Substitution variants of a nanobody against a molybdopterin synthase sulfur carrier subunit

Target, the molybdopterin synthase sulfur carrier subunit from Alphaproteobacteria: MKLVYFASVREAIGLSSEEFDVPQDACTVGDLVVRISARSEDHARALHDLPRLRFALDQNMATADTPLLGAQELAIFPPVTGG

Starting binder, a 125-residue nanobody: QLQLQESGPGLVKPSETLSLTCTVSGGSVNDIYTENGWIRQPPGKGLEWIGHIYFLGFWYYNPSLENRVTISVDTSKNQFSLKLSSVTAADTAVYYCARIEFDVDSPDDNISDYRGQGTLVTVSS

Modelled complex:
Amino acid sequence: MKLVYFASVREAIGLSSEEFDVPQDACTVGDLVVRISARSEDHARALHDLPRLRFALDQNMATADTPLLGAQELAIFPPVTGG
Amino acid sequence: QLQLQESGPGLVKPSETLSLTCTVSGGSVNDIYTENGWIRQPPGKGLEWIGHIYFLGFWYYNPSLENRVTISVDTSKNQFSLKLSSVTAADTAVYYCARIEFDVDSPDDNISDYRGQGTLVTVSS
Repeated sequence: MKLVYFASVREAIGLSSEEFDVPQDACTVGDLVVRISARSEDHARALHDLPRLRFALDQNMATADTPLLGAQELAIFPPVTGG
Repeated sequence: QLQLQESGPGLVKPSETLSLTCTVSGGSVNDIYTENGWIRQPPGKGLEWIGHIYFLGFWYYNPSLENRVTISVDTSKNQFSLKLSSVTAADTAVYYCARIEFDVDSPDDNISDYRGQGTLVTVSS
């Protein structure tokens, strides 16, 4: 799955995008984000507070509870009024 | 070749709204793997980030300015704009439009930064 990071999430991680192998036991966006956060200290700091993040699967708005269902891209970005 | 060009008045009266437009050539303002926004440089000072608009119209503004800033997109004209309300002499600066493009197909995560030539806006009675 392709991960795309915008705004302050991109700045904190230091990447605009990366490929990530979705674990077979990750069913939702939140499951996946927990696994992504373990990738480095920068990922952990950027992604640790799920309620402060916004998501889109294949360019459709999603939440942490949204099933992945074979989506090819996850975008991660901050809330509208903050970084 | 992507180009950015600022346009708008060079003189704004105190308490009024500063309004600038950036025209994008050689790319689309509506590309999802981009961030488009504004930075400024007050006389004799460093660059100050104002804000960006990105993915589906989400925005991220400098907290010190966010109550006065609106950045918007006009896809039909391939433009994005800045409105900064309630200006004072402290808002006198060279204003630049800026764009970040992500190369999502590159394994090396190449980012391209683009900036316009800049336009001086003076706040004066």

The target site comprised a hydrophobic strand surface (Val4, Phe6, Ala56, Phe77), nearby polar residues (Arg10, Ser16, Gln59, Glu73) and the C-terminal tail, Val80 to Gly83. Numbering is sequential along each chain and follows no antibody scheme. All structures and binding effects were computed rather than measured.

The first variant combined Phe55Leu and Trp59Tyr in CDR2. Binder Phe55 had rested against target Phe6, Ala56 and Phe77, and Trp59 against target Val80. The variant was predicted to bind more loosely than the start. It could not be placed reliably on the target, so no contacts were available to explain the decline.

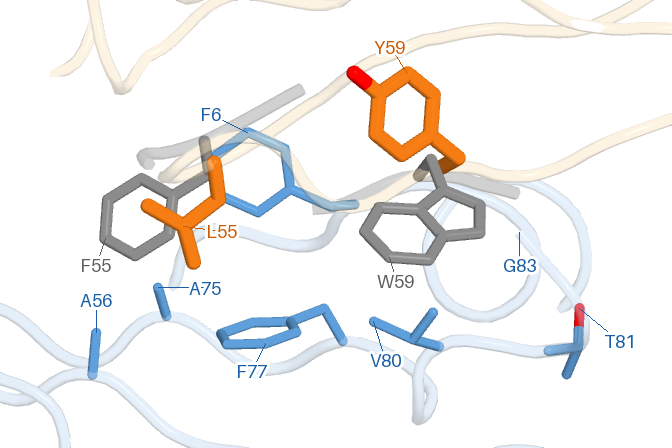
Phe55Leu and Trp59Tyr, with old side chains gray, new ones orange, and target residues including Phe6, Phe77 and Val80 blue. Each close-up shows one of several predicted models, with close polar atoms joined by dashes; a bond that most other predictions lack is treated as absent in the text.

Tyr60Asp replaced a CDR2 ring that lay against target Ala7, Ser8 and Gly83. Predicted affinity rose far above that of the start, and this variant became the running best. Asp60 hydrogen-bonded to target Thr81, while binder His52, Tyr54 and Phe58 gained contact with target Ala7, Val80 and Gly83, respectively. Tyr54 lost its bond to the target Pro78 backbone, and Trp59 left Val80. The short, polar side chain may have let the tail settle more favorably along CDR2.

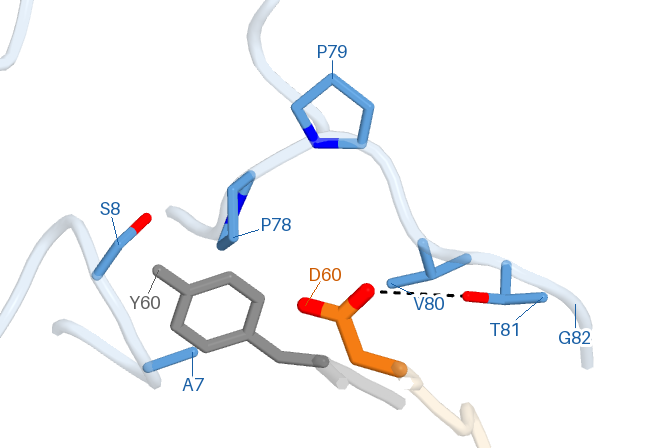
Tyr60Asp beside target Ala7, Ser8, Val80 and Thr81.

Leu56Arg and Phe58Ser altered two CDR2 residues, the first touching target Gln59 and the second target Met61, Phe77, Val80 and Gly83. The computed verdict was far worse binding, with no dependable placement. Stripping a ring from that hydrophobic patch was a plausible cause, although the added charge could also have contributed.

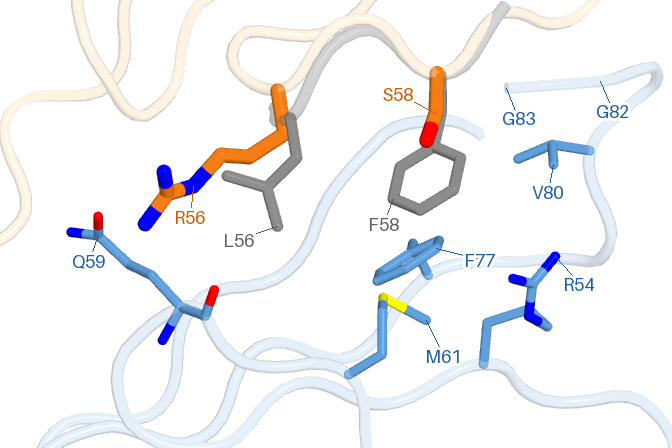
Phe58Ser and Leu56Arg laid onto the earlier design's pose, near target Gln59, Met61, Phe77 and Val80.

The binder was next changed by Ile32Arg, at a CDR1 residue that leaned on target Gln59. Impaired binding was predicted. Arg32 kept that contact and added a hydrogen bond to Gln59, while binder Trp59 lost touch with target Gly83. These small changes did not clearly explain the result.

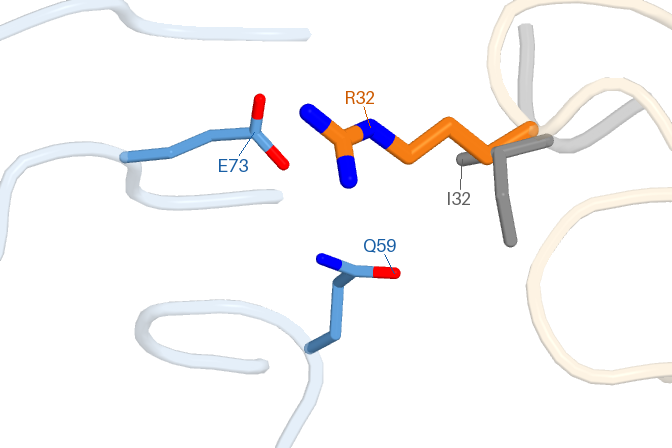
Ile32Arg beside target Gln59 and Glu73.

Trp59Asn and Phe102Ser were introduced together. In the running best, Trp59 covered target Thr81 to Gly83 and paired its backbone with Thr81 and Gly82, while CDR3 Phe102 contacted target Val4, Phe6, Arg10 and Ser16. Modelled affinity was severely compromised. Asn59 only grazed the tail, Ser102 offered just a hydrogen bond to target Ser16, and binder Tyr54 and Phe58 lost tail contacts. Small polar groups probably could not replace the buried aromatic surface, though the cost could not be divided between the two positions.

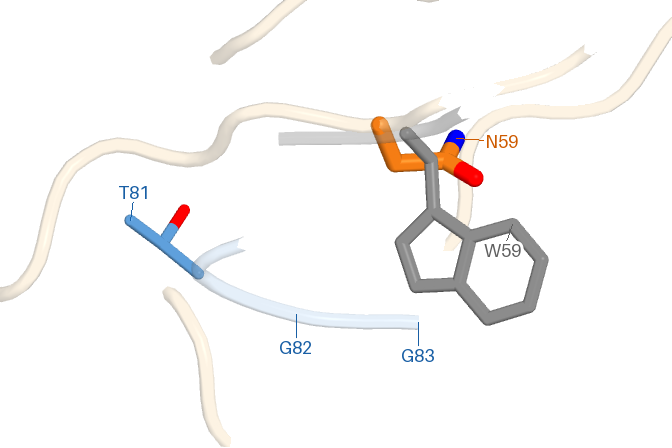
Trp59Asn beside target Thr81, Gly82 and Gly83.

Asp60Ile and Asp109Asn each removed a negative charge. Asp60 had bonded to target Thr81, and CDR3 Asp109 had lain against target Leu15 and Ser16, hydrogen-bonding to the serine's side chain and backbone. The calculation suggested poorer binding than the running best. Ile60 met target Pro78 and Val80 instead of Thr81, and Asn109 bonded to target Ser16 and Ser17. Contacts shifted elsewhere too, with binder His52 and Tyr54 giving up those gained with Tyr60Asp, so a less favorable seating of the tail may have been involved.

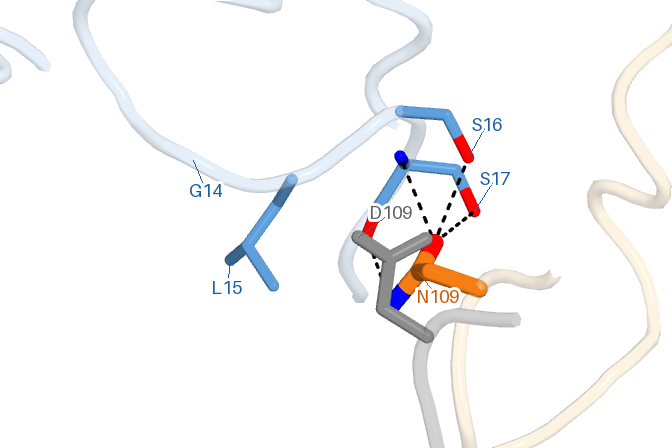
Asp109Asn beside target Leu15, Ser16 and Ser17.

Trp59Tyr was then paired with Asn110Leu. Trp59 lay along the target tail, whereas CDR3 Asn110 only brushed target Ser16. This variant was predicted to hold the target more loosely than the running best. Tyr59 reproduced the backbone pairing and the contacts with Thr81 to Gly83, and Leu110 found no lasting partner. The contacts left the decline unexplained; either the smaller ring or an exposed leucine could have mattered.

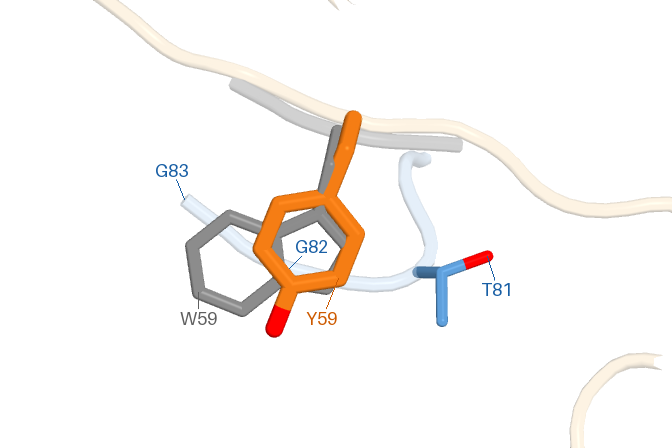
Trp59Tyr alongside target Thr81, Gly82 and Gly83.

Trp59Ser and Asp109Tyr changed the residues facing the target tail and the target Leu15–Ser16 loop, respectively. Affinity was expected to fall below that of the running best. Ser59 scarcely reached target Thr81, and Tyr109 lay against target Ser17 and Glu18 without the former bonds to Ser16. Binder Tyr54, Phe58 and Asp60 also lost interactions with the tail, suggesting that a large residue at position 59 helped hold it against its neighbors.

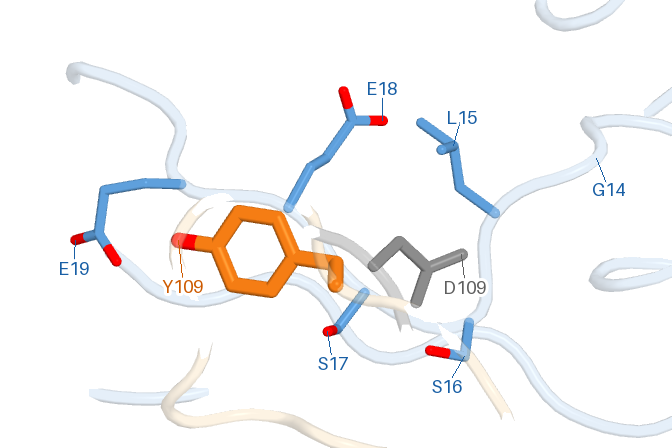
Asp109Tyr near target Leu15, Ser16, Ser17 and Glu18.

Phe55Met was combined with Asp109Ala. In the running best, Phe55 sat among target Phe6, Ala56, Gln59, Ala75 and Phe77, and Asp109 bonded to target Ser16. The prediction was for far worse binding, and no reliable bound arrangement emerged. As with the earlier leucine at position 55, a hydrophobic but nonaromatic side chain may have fitted poorly by the two target rings, although neither replacement was tested alone.

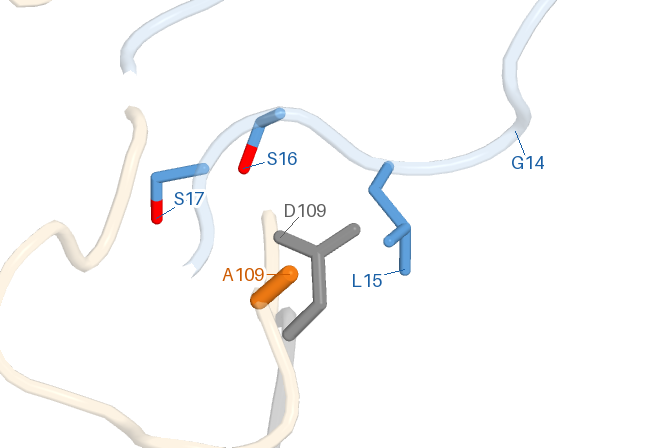
Asp109Ala with target Gly14, Leu15, Ser16 and Ser17.

Another variant carried Glu35Thr and Tyr61Ser. CDR1 Glu35 had touched target Phe6, bonded to the Ala7 backbone and formed a salt bridge with Arg10, while the backbone of CDR2 Tyr61 bonded to target Thr81. A large impairment of binding followed in the model, and the binder's position became uncertain. Threonine is short and uncharged, so loss of the salt bridge was a likely factor, but a contribution from Ser61 could not be excluded.

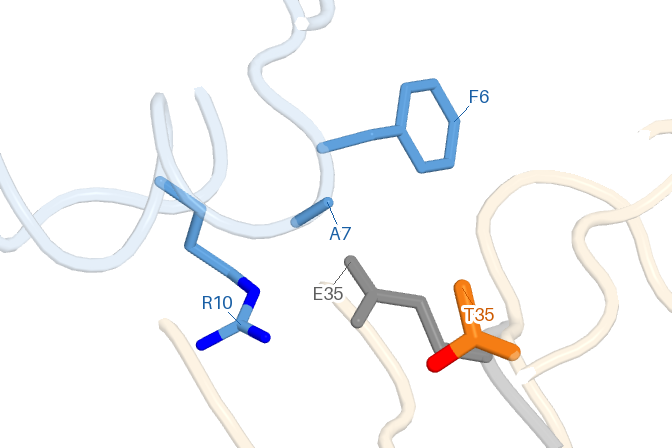
Glu35Thr laid onto the earlier design's pose, near target Phe6, Ala7 and Arg10.

Tyr54Phe and Tyr61Asp were both made in CDR2. Tyr54 had contacted target Phe6, Ala7, Phe77 and Val80, and Tyr61 had engaged target Thr81 only through its backbone. Predicted affinity improved, and the variant became the running best, with Asp60 retained. Phe54 kept the same partners and Asp61 both touched and hydrogen-bonded to Thr81, although binder Trp59 lost target Gly83. Removing a hydroxyl from nonpolar surroundings may have lowered the cost of burial, and the aspartate may have suited the threonine better.

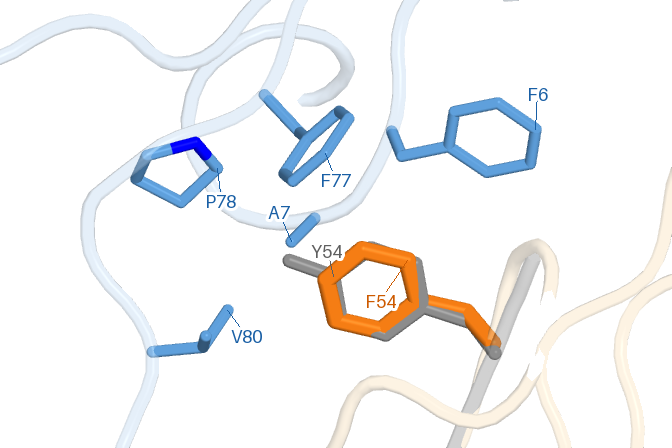
Tyr54Phe among target Phe6, Ala7, Phe77 and Val80.

Phe54Tyr and Trp59Thr altered the ring beside target Phe6 and Phe77 and the indole lying on target Thr81 and Gly82. The calculation pointed to much poorer binding. Tyr54 did not reach target Val80, Thr59 made only glancing contact with the tail, and binder Phe58 and Asp61 lost their Gly83 contact and Thr81 bond, respectively. Together the substitutions appeared to loosen the hold on the whole tail.

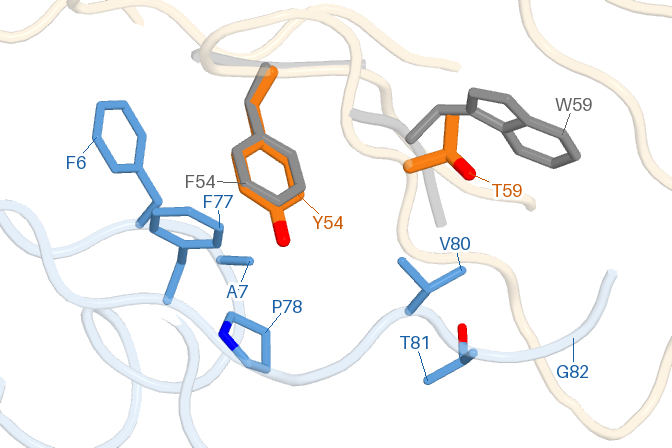
Phe54Tyr and Trp59Thr near target Phe6, Phe77, Val80 and Thr81.

Phe58Tyr came with Trp59Gln. Phe58 had rested on target Met61, Phe77, Val80 and Gly83, and Trp59 on target Thr81 and Gly82. Binding was predicted to be far looser than for the running best. Tyr58 kept most partners, exchanging Gly83 for Gly82, while Gln59 retained only the backbone pairing with Thr81. Lost indole packing, a hydroxyl added at a hydrophobic patch, or both could have accounted for this.

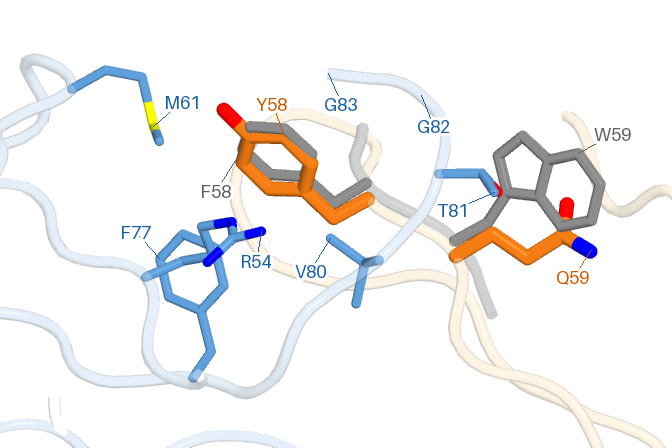
Phe58Tyr and Trp59Gln near target Met61, Phe77 and Val80 to Gly83.

Phe58Leu and Asp109Tyr replaced the same ring and the aspartate bonded to target Ser16. Computed affinity sank far below that of the running best. Leu58 kept the ring's partners and added target Arg54. Tyr109 reached target Lys2, Val4 and Ser17 and bonded to Glu73 and, through its backbone, Ser16. Among other shifts, binder Phe55 lost target Ala75 and binder Phe102 lost target Arg10. The contacts gave no clear explanation, though the bulky tyrosine may have disturbed neighboring packing.

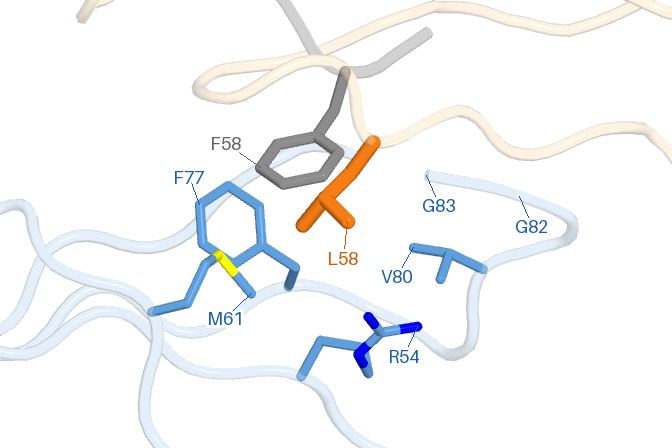
Phe58Leu among target Arg54, Met61, Phe77 and Val80.

Phe54Tyr was also tried with Asp61Thr. Phe54 had touched target Phe6, Ala7, Phe77 and Val80, and Asp61 had bonded to target Thr81. The model judged binding to be worse. Tyr54 again lost Val80, and Thr61 made only marginal contact with Thr81, so either substitution could have weakened the hold on the tail.

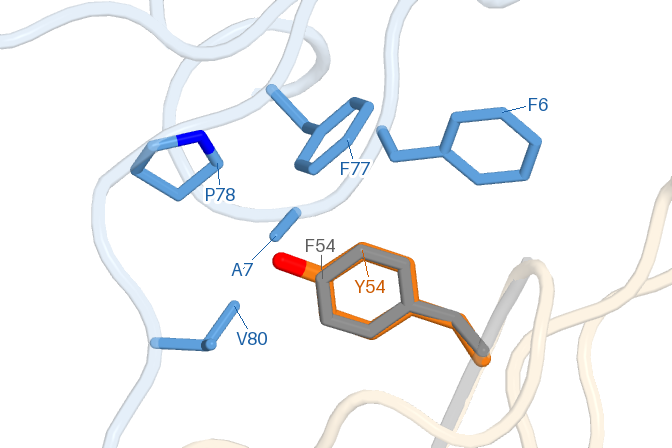
Phe54Tyr among target Phe6, Ala7, Phe77 and Val80.

Trp59Thr alone replaced the indole that covered target Thr81 and Gly82. The predicted consequence was impaired binding. Thr59 hydrogen-bonded to the Thr81 backbone but lost the packing and the Gly82 pairing, and binder Asp61 lost its bond to Thr81. Hydrogen bonding apparently could not stand in for the broad ring. The decline was smaller than when Phe54Tyr accompanied this substitution, which suggested a separate benefit from phenylalanine at position 54.

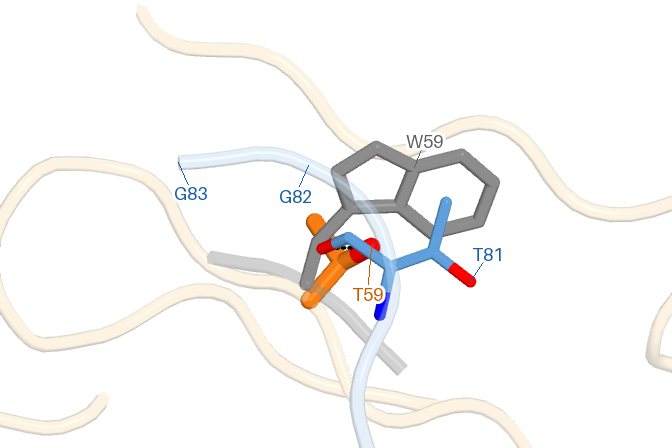
Trp59Thr beside target Thr81 and Gly82.

Ile32Arg and Asp109Gly were introduced together. Ile32 had touched target Gln59, and Asp109 had contacted target Leu15 and bonded to Ser16. Modelled affinity improved, making this the running best. Arg32 stayed against Gln59 and formed a salt bridge with target Glu73, while Gly109 paired its backbone with that of Ser16. Binder Asp105 lost its salt bridge to target Lys2, and binder Val104 and Ile111 left target Ser17 and Ser16. Ile32Arg alone had been unfavorable in an earlier background, where it made no salt bridge. Glycine's flexibility may have allowed a fit that suited the arginine, but neither substitution could be credited separately.

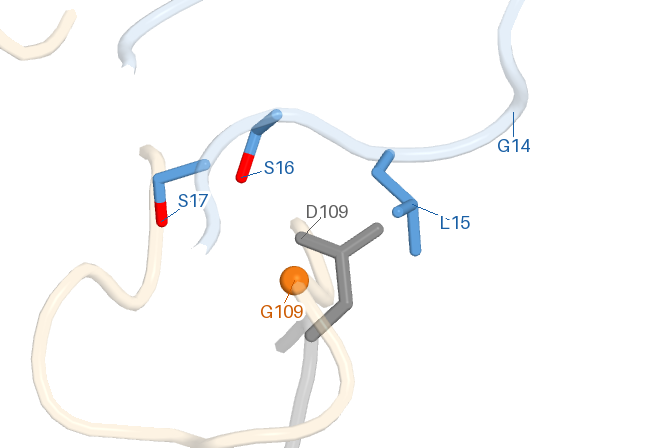
Asp109Gly beside target Leu15, Ser16 and Ser17.

This variant was the best overall and was predicted to bind far better than the start. It carried Ile32Arg, Tyr54Phe, Tyr60Asp, Tyr61Asp and Asp109Gly, and its interface was modelled with confidence.

Final binder sequence: QLQLQESGPGLVKPSETLSLTCTVSGGSVNDRYTENGWIRQPPGKGLEWIGHIFFLGFWDDNPSLENRVTISVDTSKNQFSLKLSSVTAADTAVYYCARIEFDVDSPDGNISDYRGQGTLVTVSS

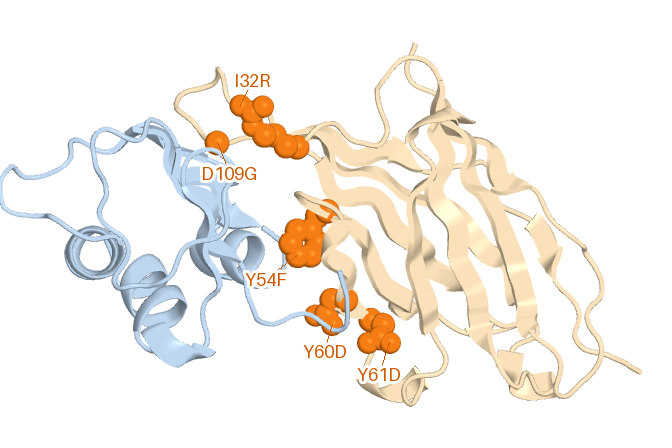
The whole final complex, with the target pale blue, the binder pale orange and side chains that differ from the start as orange spheres.

The predictions favored a binder with an aromatic core: phenylalanines at positions 54, 55, 58 and 102, covering the target surface around Val4, Phe6, Met61, Phe77 and Val80. Along the target tail they favored Trp59, for its broad ring and backbone pairing, followed by aspartates at 60 and 61 bonded to target Thr81. At the polar rim, the preferred design matched binder Glu35 with target Arg10 and binder Tyr33 and Arg32 with target Glu73, the arginine being favored only in the variant that also set Gly109 against the target Ser16 backbone.

The predictions argued against replacing Trp59, exchanging the rings at 55, 58 or 102 for nonaromatic side chains, adding a hydroxyl at 54 or 58, removing the charge at 35, or placing tyrosine at 109. Most of these cautions rested on paired substitutions and were less certain for any single position. Added contacts alone did not ensure better predicted binding.